Interviewer: What is the target?

Designer: Ferric-chelate reductase (NAD(P)H), from an archaeon; the sequence may be only one domain of it. The binder is a nanobody, and both chains are numbered sequentially from their first residue.

Interviewer: Here are both sequences.
Target: MEKLYHLLYPMRVLLISSSHAGKDNIMPAAWVFPLSFDPPLFGAAISKKRFSYSLIHDSKAYAINTVASGMEKGMWLCGSKTGKDMDKFKEAGWKKENGKKTVLIADAPVSIECEVVDEYAAGDHIIFVGKAINVVKRREAKGLYHRGGEELEAI
Starting nanobody: QVQLVESGGGLVQAGDSLTLSCAASGRLSSLGRVGWFRQHPGKEREFVASILIKSGSTYYADSVKGRFTISRDDVKNMVYLQMNSLKPEDTAVYYCAAQKELYLHFGEEDIDYWGQGTQVTVSS

Co-folded model of the target and the binder:
Amino acid sequence: MEKLYHLLYPMRVLLISSSHAGKDNIMPAAWVFPLSFDPPLFGAAISKKRFSYSLIHDSKAYAINTVASGMEKGMWLCGSKTGKDMDKFKEAGWKKENGKKTVLIADAPVSIECEVVDEYAAGDHIIFVGKAINVVKRREAKGLYHRGGEELEAI
Amino acid sequence: QVQLVESGGGLVQAGDSLTLSCAASGRLSSLGRVGWFRQHPGKEREFVASILIKSGSTYYADSVKGRFTISRDDVKNMVYLQMNSLKPEDTAVYYCAAQKELYLHFGEEDIDYWGQGTQVTVSS
Repeated sequence: MEKLYHLLYPMRVLLISSSHAGKDNIMPAAWVFPLSFDPPLFGAAISKKRFSYSLIHDSKAYAINTVASGMEKGMWLCGSKTGKDMDKFKEAGWKKENGKKTVLIADAPVSIECEVVDEYAAGDHIIFVGKAINVVKRREAKGLYHRGGEELEAI
Repeated sequence: QVQLVESGGGLVQAGDSLTLSCAASGRLSSLGRVGWFRQHPGKEREFVASILIKSGSTYYADSVKGRFTISRDDVKNMVYLQMNSLKPEDTAVYYCAAQKELYLHFGEEDIDYWGQGTQVTVSS
């Protein structure tokens, strides 16, 4: 069966960071979307099979980190290795910043820290509905977009 | 449909080297990413190494970094895993794995094509 979400390319690539019980993870994600202006809600569709699913479910928090030029190798690394037995911040060469409820990627141009306020089953994924509780804007940068190849387009 | 066939497994001593090969039935250039997983007895498959076909960028599990090297030959449609300084804990069935397109993730659930596996046994 063909993966139909490819019909929606280009898709903005983001990094979801999460933390629970002394374990952290970073995963690339393109299925992240705004849901509400007031209150400020975001959705993140995450497979139950991802290590981040358990961290987010148990902590009720995640952060949305934007990706800028120069972060591509770290992004691909975070998607290429399982996070269960590895320090993604160290491996990607990114600094960890403690948020109010979870970890943020200090190297990211923008971090949006979310508290999970609801979860919806959607086939093989869970949509985590997150209320933005902390926003850190560090610098301006073009977004990176995935078109189905390795090169990410900066817009 | 792409078929992947592994070869080069066998019984070796600790400290030895082995090269695993993965032959693809089609052009590698039509694939996004190719890599290796391994399965220890009684355990789930774990990531070993991957190569992004277009750029040649490579990624390794921490347990093999510095000892294993993944490479490819686009003309022969082969992907290789050079395994140096082998340890008993490297004993596993090694599987070639490929994605039809380059996805953001390379977990077991993100693989479109699996090889049948080749046994590597490293004795002390």

Interviewer: What does the target's site look like?

Designer: It mixes greasy and charged surface. M27, P28, A29, M75 and W76 offer nonpolar contact, K3, K49, R50 and K81 carry positive charge, and E91 and E150 are acidic. The nanobody covers it mostly with CDR3, helped by CDR2 and a few framework residues. All of this is computed, not measured: models generate the interfaces, and scoring them predicts the effect on binding.

Interviewer: Start with S30R/E101I. How does this mutant fare against the working design?

Designer: S30, in CDR1, has no steady contact with the target. E101, in CDR3, hydrogen-bonds to the target's H6 and packs against it. The mutant is predicted to fare better, so both substitutions stay. I101 packs on H6 and also on G148, while R30 still touches nothing steadily. A nonpolar side chain may suit this patch better than a charged one, though the pair isn't separated.

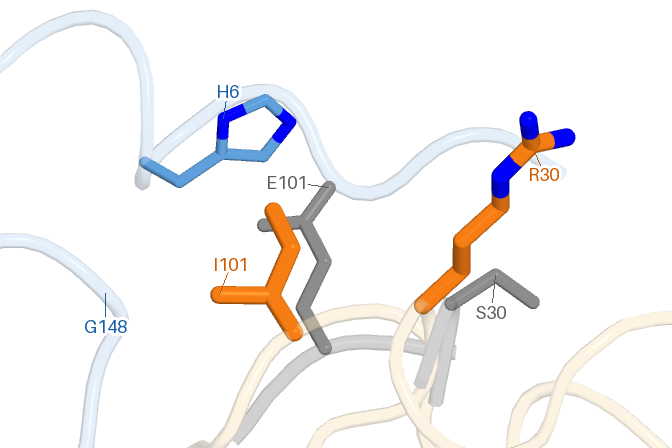
Close-up of E101I and S30R, with the old side chains gray, the new ones orange and the target's H6 and G148 blue. In every panel, a dashed line is a polar contact in that particular model; only those that persist from model to model count as bonds in the text.

Interviewer: Next, S57T/Y103D. Is that an upgrade or a downgrade?

Designer: S57, in CDR2, only brushes the target's E150. Y103, in CDR3, packs on the target's K3 and Y5. The prediction is an upgrade, and both substitutions are carried forward. D103 forms a salt bridge with K3, hydrogen-bonds to Y5 and H6, and still packs on Y5; T57 has no steady contact. The likely gain is a negative charge placed beside a lysine.

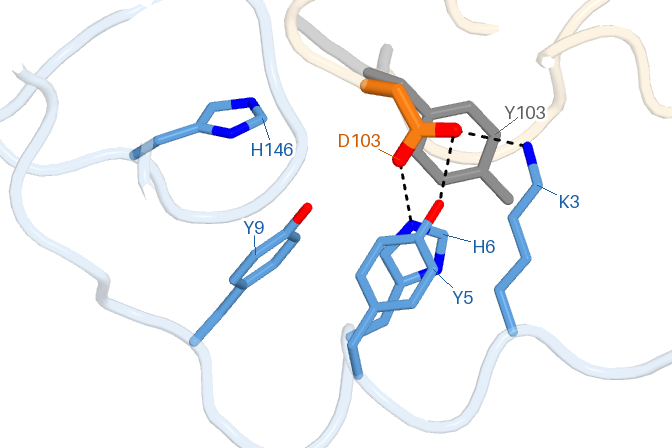
Close-up of Y103D with the target's K3, Y5, H6, Y9 and H146.

Interviewer: Statement: G32N/L104V would impair recognition of the target. True?

Designer: G32, in CDR1, grazes the target's E150. L104, in mid-CDR3, packs on the target's V13, P28, A29, M75 and H146. True, by the prediction: recognition is heavily impaired, and the working design stays as it was. V104 loses only A29, and N32 merely grazes G148, G149 and E150. Valine is smaller and may fill the pocket less well, but so modest a change in contacts doesn't fully explain so large a drop.

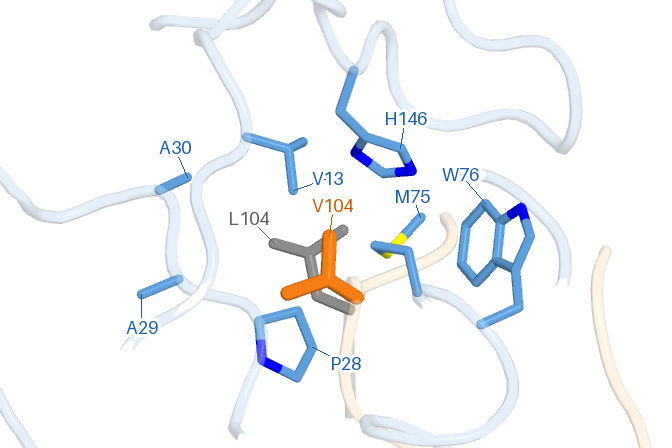
Close-up of L104V with the target's V13, P28, A29, A30, M75, W76 and H146.

Interviewer: What's the binding outcome of L52M/H105Q?

Designer: L52, in CDR2, packs on the target's E150. H105, in CDR3, packs on M27, P28, R50 and G79, and its side chain hydrogen-bonds to the backbone of P28. The predicted outcome is an improvement, and both substitutions join the working design. M52 reaches W76 as well as E150. Q105 keeps all its packing but gives up the hydrogen bond. Methionine's long, nonpolar side chain probably suits the tryptophan, though the credit can't be divided.

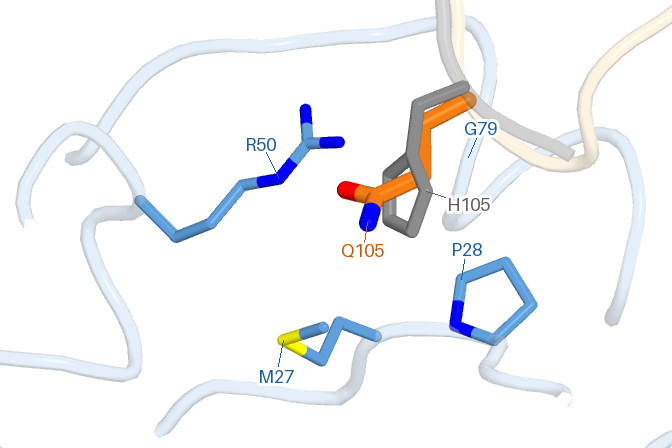
Close-up of H105Q with the target's M27, P28, R50 and G79.

Interviewer: Is the I53W/Y59I mutant predicted to bind more or less avidly than the working design?

Designer: Both positions are in CDR2. I53 barely reaches the target's E150, whereas Y59 packs on W76, L77, S80 and K81. The mutant is predicted to bind far less avidly, so it is dropped. I59 loses K81, W53 still only skims E150, and Q105 lets go of M27 and G79. Isoleucine lacks tyrosine's aromatic ring, which may matter beside W76 and K81.

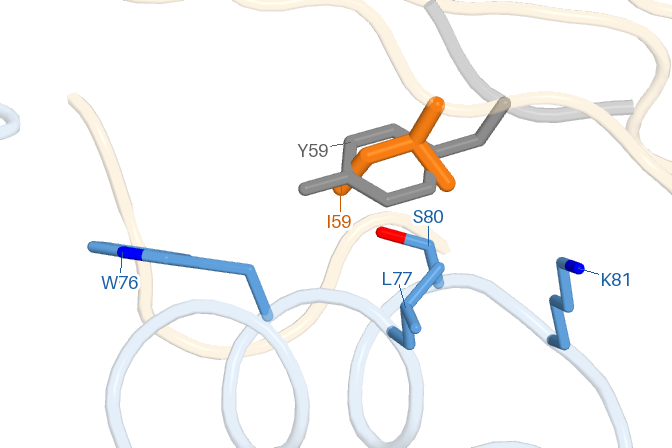
Close-up of Y59I with the target's W76, L77, S80 and K81.

Interviewer: How does L104I/G107R compare?

Designer: In the working design L104 now also packs on the target's W76, along with V13, P28, A29, M75 and H146. G107, also in CDR3, only skims T82. The mutant is predicted to fare worse and isn't kept. I104 loses M75. R107 packs on R50 and its side chain hydrogen-bonds to the backbone of C78, G79 and K81, yet it sits near the positive charges of R50 and K88. That repulsion may outweigh the new bonds.

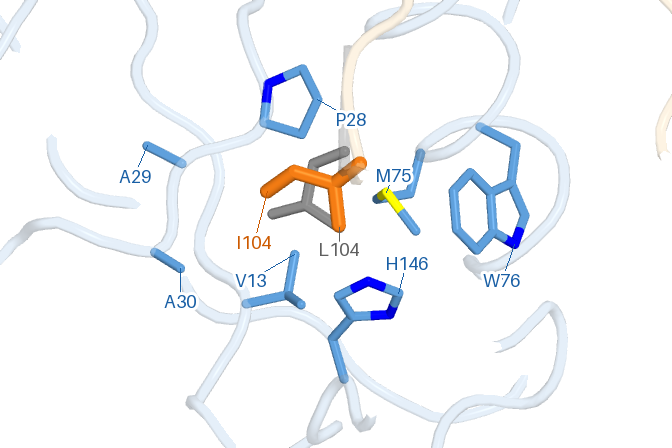
Close-up of L104I with the target's V13, P28, A29, A30, M75, W76 and H146.

Interviewer: And L102I/L104Y: upgrade or downgrade?

Designer: L102, in CDR3, packs on the target's W76, G149 and E150, and its backbone hydrogen-bonds to H146 and G148. L104 fills the greasy pocket just described. This is a steep downgrade by prediction, and the working design stands. I102 loses the bond to H146; Y104 loses M75 and W76 and gains A30. Tyrosine is bulkier and more polar than leucine, so it probably fits that pocket poorly.

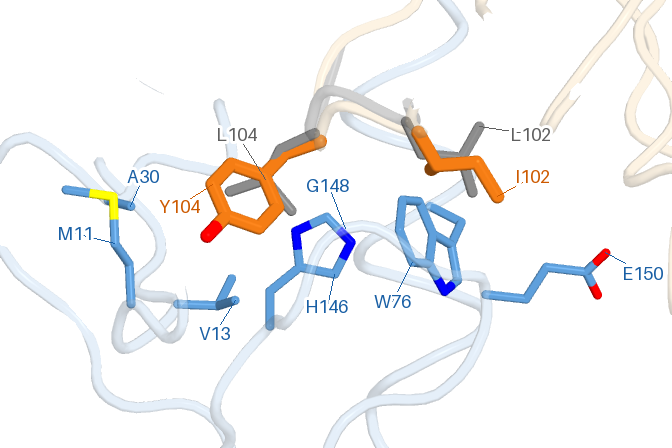
Close-up of L104Y and L102I with the target's M11, V13, A30, W76, H146, G148 and E150.

Interviewer: Statement: D103E/Q105N would impair recognition. True?

Designer: D103 holds the target's K3, Y5 and H6, and Q105 packs on M27, P28, R50 and G79. Not true, by the prediction: recognition stays about steady, and the working design is left unchanged. E103 keeps every contact, as the same charge would suggest. The shorter N105 loses M27 and G79, but its side chain hydrogen-bonds to the backbone of P28.

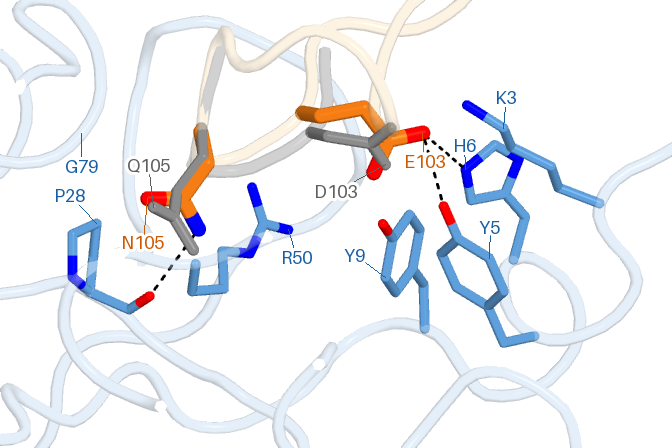
Close-up of D103E and Q105N with the target's K3, Y5, H6, Y9, P28, R50 and G79.

Interviewer: What's the outcome of K54R/I101V?

Designer: K54, in CDR2, makes a backbone hydrogen bond to the target's E150, and I101 packs on H6 and G148. No meaningful shift is predicted, and neither substitution is adopted. Both new residues keep those contacts, which fits swaps that preserve charge at 54 and nonpolar character at 101.

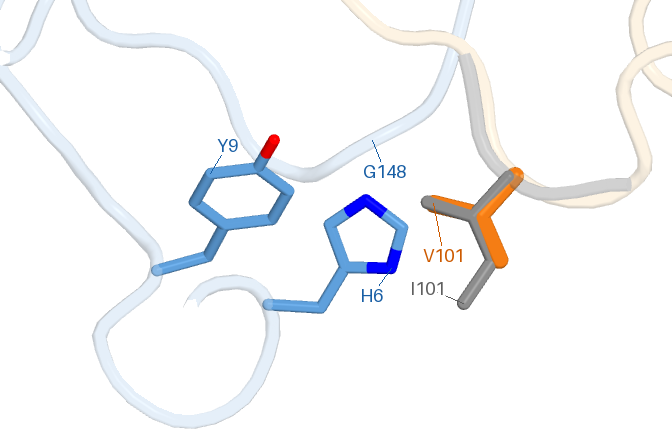
Close-up of I101V with the target's H6, Y9 and G148.

Interviewer: Is I53F/D110S expected to bind more or less avidly?

Designer: I53 still only grazes the target's E150. D110, late in CDR3, has a salt bridge with R50 and a backbone hydrogen bond to K3. Less avidly, the model predicts, so the mutant is set aside. S110 keeps the backbone bond but, being uncharged, loses the salt bridge, a plausible cause. F53 gains nothing firm, and Q105 loses its packing on R50.

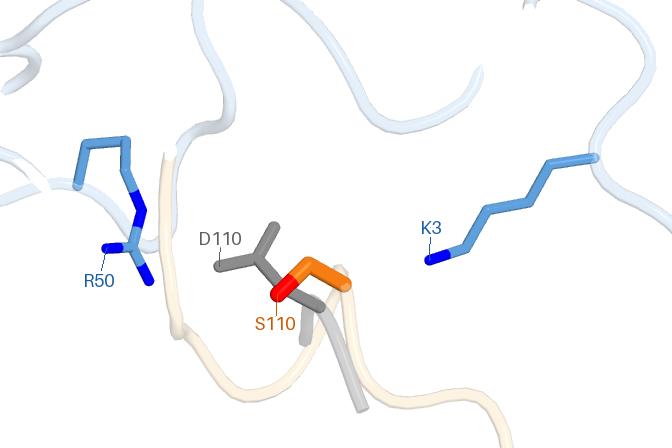
Close-up of D110S with the target's K3 and R50.

Interviewer: How does K54G/L104Y fare?

Designer: K54 contributes its backbone bond to the target's E150, and L104 its packing in the greasy pocket. The mutant is predicted to fare far worse and is rejected. Y104 keeps all of leucine's contacts and adds A30, including a side-chain hydrogen bond to its backbone. But G54 only brushes E150, and D103 loses its salt bridge with K3, its packing on Y5 and its bond to H6. The larger tyrosine may disturb the rest of the loop, though G54 could share the blame.

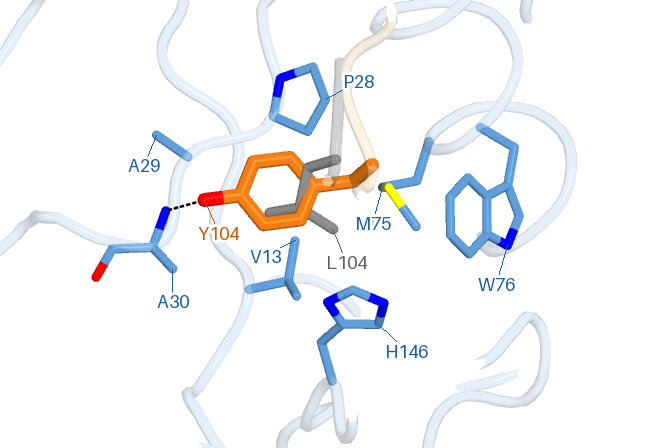
Close-up of L104Y with the target's V13, P28, A29, A30, M75, W76 and H146.

Interviewer: L102Y/D110G: upgrade or downgrade?

Designer: L102 packs on the target's W76, G149 and E150, with backbone bonds to H146 and G148; D110 pairs with R50. A large downgrade is predicted, and nothing is carried forward. Y102 adds packing on G148 and a hydrogen bond to E150 but loses the bond to H146. G110 has no side chain to pair with R50, and that lost charge is one likely contributor.

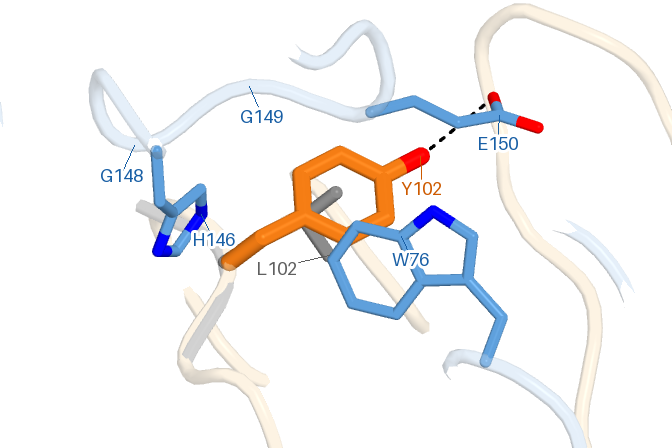
Close-up of L102Y with the target's W76, H146, G148, G149 and E150.

Interviewer: Statement: L102Q/D110N would impair recognition. True?

Designer: These are the same two positions, with the same contacts at stake. True, according to the prediction: recognition is impaired, and the working design holds. Q102 keeps all of leucine's contacts, while N110 keeps the backbone bond to the target's K3 and loses the salt bridge with R50. The missing charge is again a reasonable suspect, as is a polar side chain against W76.

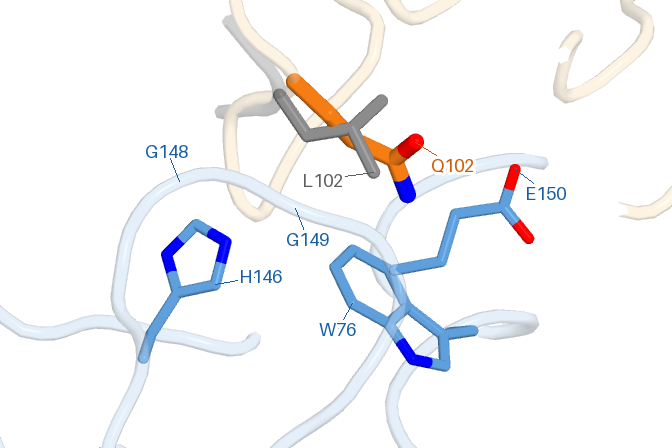
Close-up of L102Q with the target's W76, H146, G148, G149 and E150.

Interviewer: What's the outcome of R33H/L104V?

Designer: R33, in CDR1, hydrogen-bonds to the target's S80, and L104 sits in its pocket. A reduction is predicted, so both substitutions are discarded. H33 merely skims S80, and V104 keeps V13, P28 and H146 but loses A29, M75 and W76. The smaller valine probably leaves the pocket underfilled.

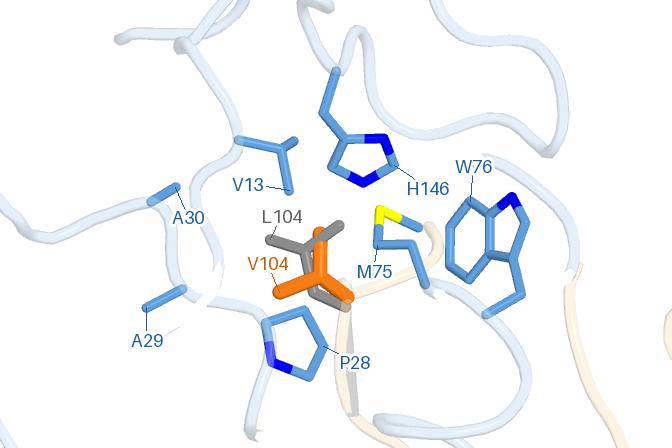
Close-up of L104V with the target's V13, P28, A29, A30, M75, W76 and H146.

Interviewer: And Y59L/D110R: is binding predicted to be more or less avid?

Designer: Y59 packs on the target's W76, L77, S80 and K81, and D110 bonds to K3 and R50. Less avid, by prediction, and the working design is retained. L59 keeps only K81. R110 swaps its old contacts for the target's W31 and H125, and D103 loses its bonds to K3 and H6. Reversing the charge near R50 is probably unfavorable, but the loss at 59 may count too.

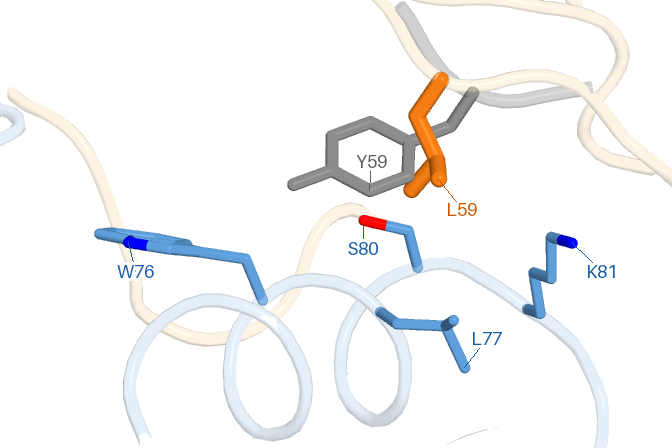
Close-up of Y59L with the target's W76, L77, S80 and K81.

Interviewer: So which design ends up best?

Designer: The one carrying S30R, L52M, S57T, E101I, Y103D and H105Q. It is predicted to bind far better than the start, with a confidently modelled interface.
Final nanobody: QVQLVESGGGLVQAGDSLTLSCAASGRLSRLGRVGWFRQHPGKEREFVASIMIKSGTTYYADSVKGRFTISRDDVKNMVYLQMNSLKPEDTAVYYCAAQKILDLQFGEEDIDYWGQGTQVTVSS

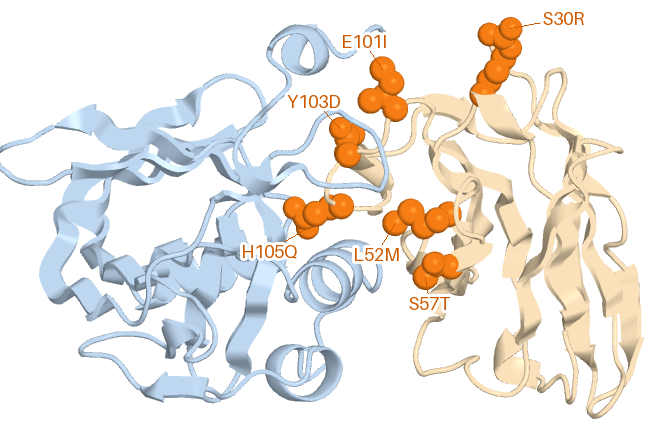
The whole final complex, target pale blue and binder pale orange, with the side chains that differ from the start as orange spheres.

Interviewer: What does this target want from a binder?

Designer: The predictions favor a CDR3 that is greasy in the middle and acidic on either side. At 104 they favor leucine: valine, isoleucine and tyrosine all come out worse, though always alongside another substitution. Leucine also looks best at 102, with the same caveat.

Interviewer: And the charges?

Designer: An acid at 103 suits K3, and aspartate and glutamate look interchangeable. Aspartate at 110 suits R50; serine, glycine, asparagine and arginine all sit in mutants predicted to be weaker, never tested alone. At 101, isoleucine or valine serves beside H6 and G148.

Interviewer: What about CDR2 and the rest?

Designer: The predictions favor keeping tyrosine at 59, since isoleucine and leucine both appear in losing pairs. Methionine at 52 reaches W76, and glutamine or asparagine works at 105. Arginine at 33 is worth keeping for S80, on thinner evidence. Avoid adding positive charge near R50 and K88, and don't count contacts alone: tyrosine at 104 or 102 can gain some in a mutant that is still predicted to bind far worse.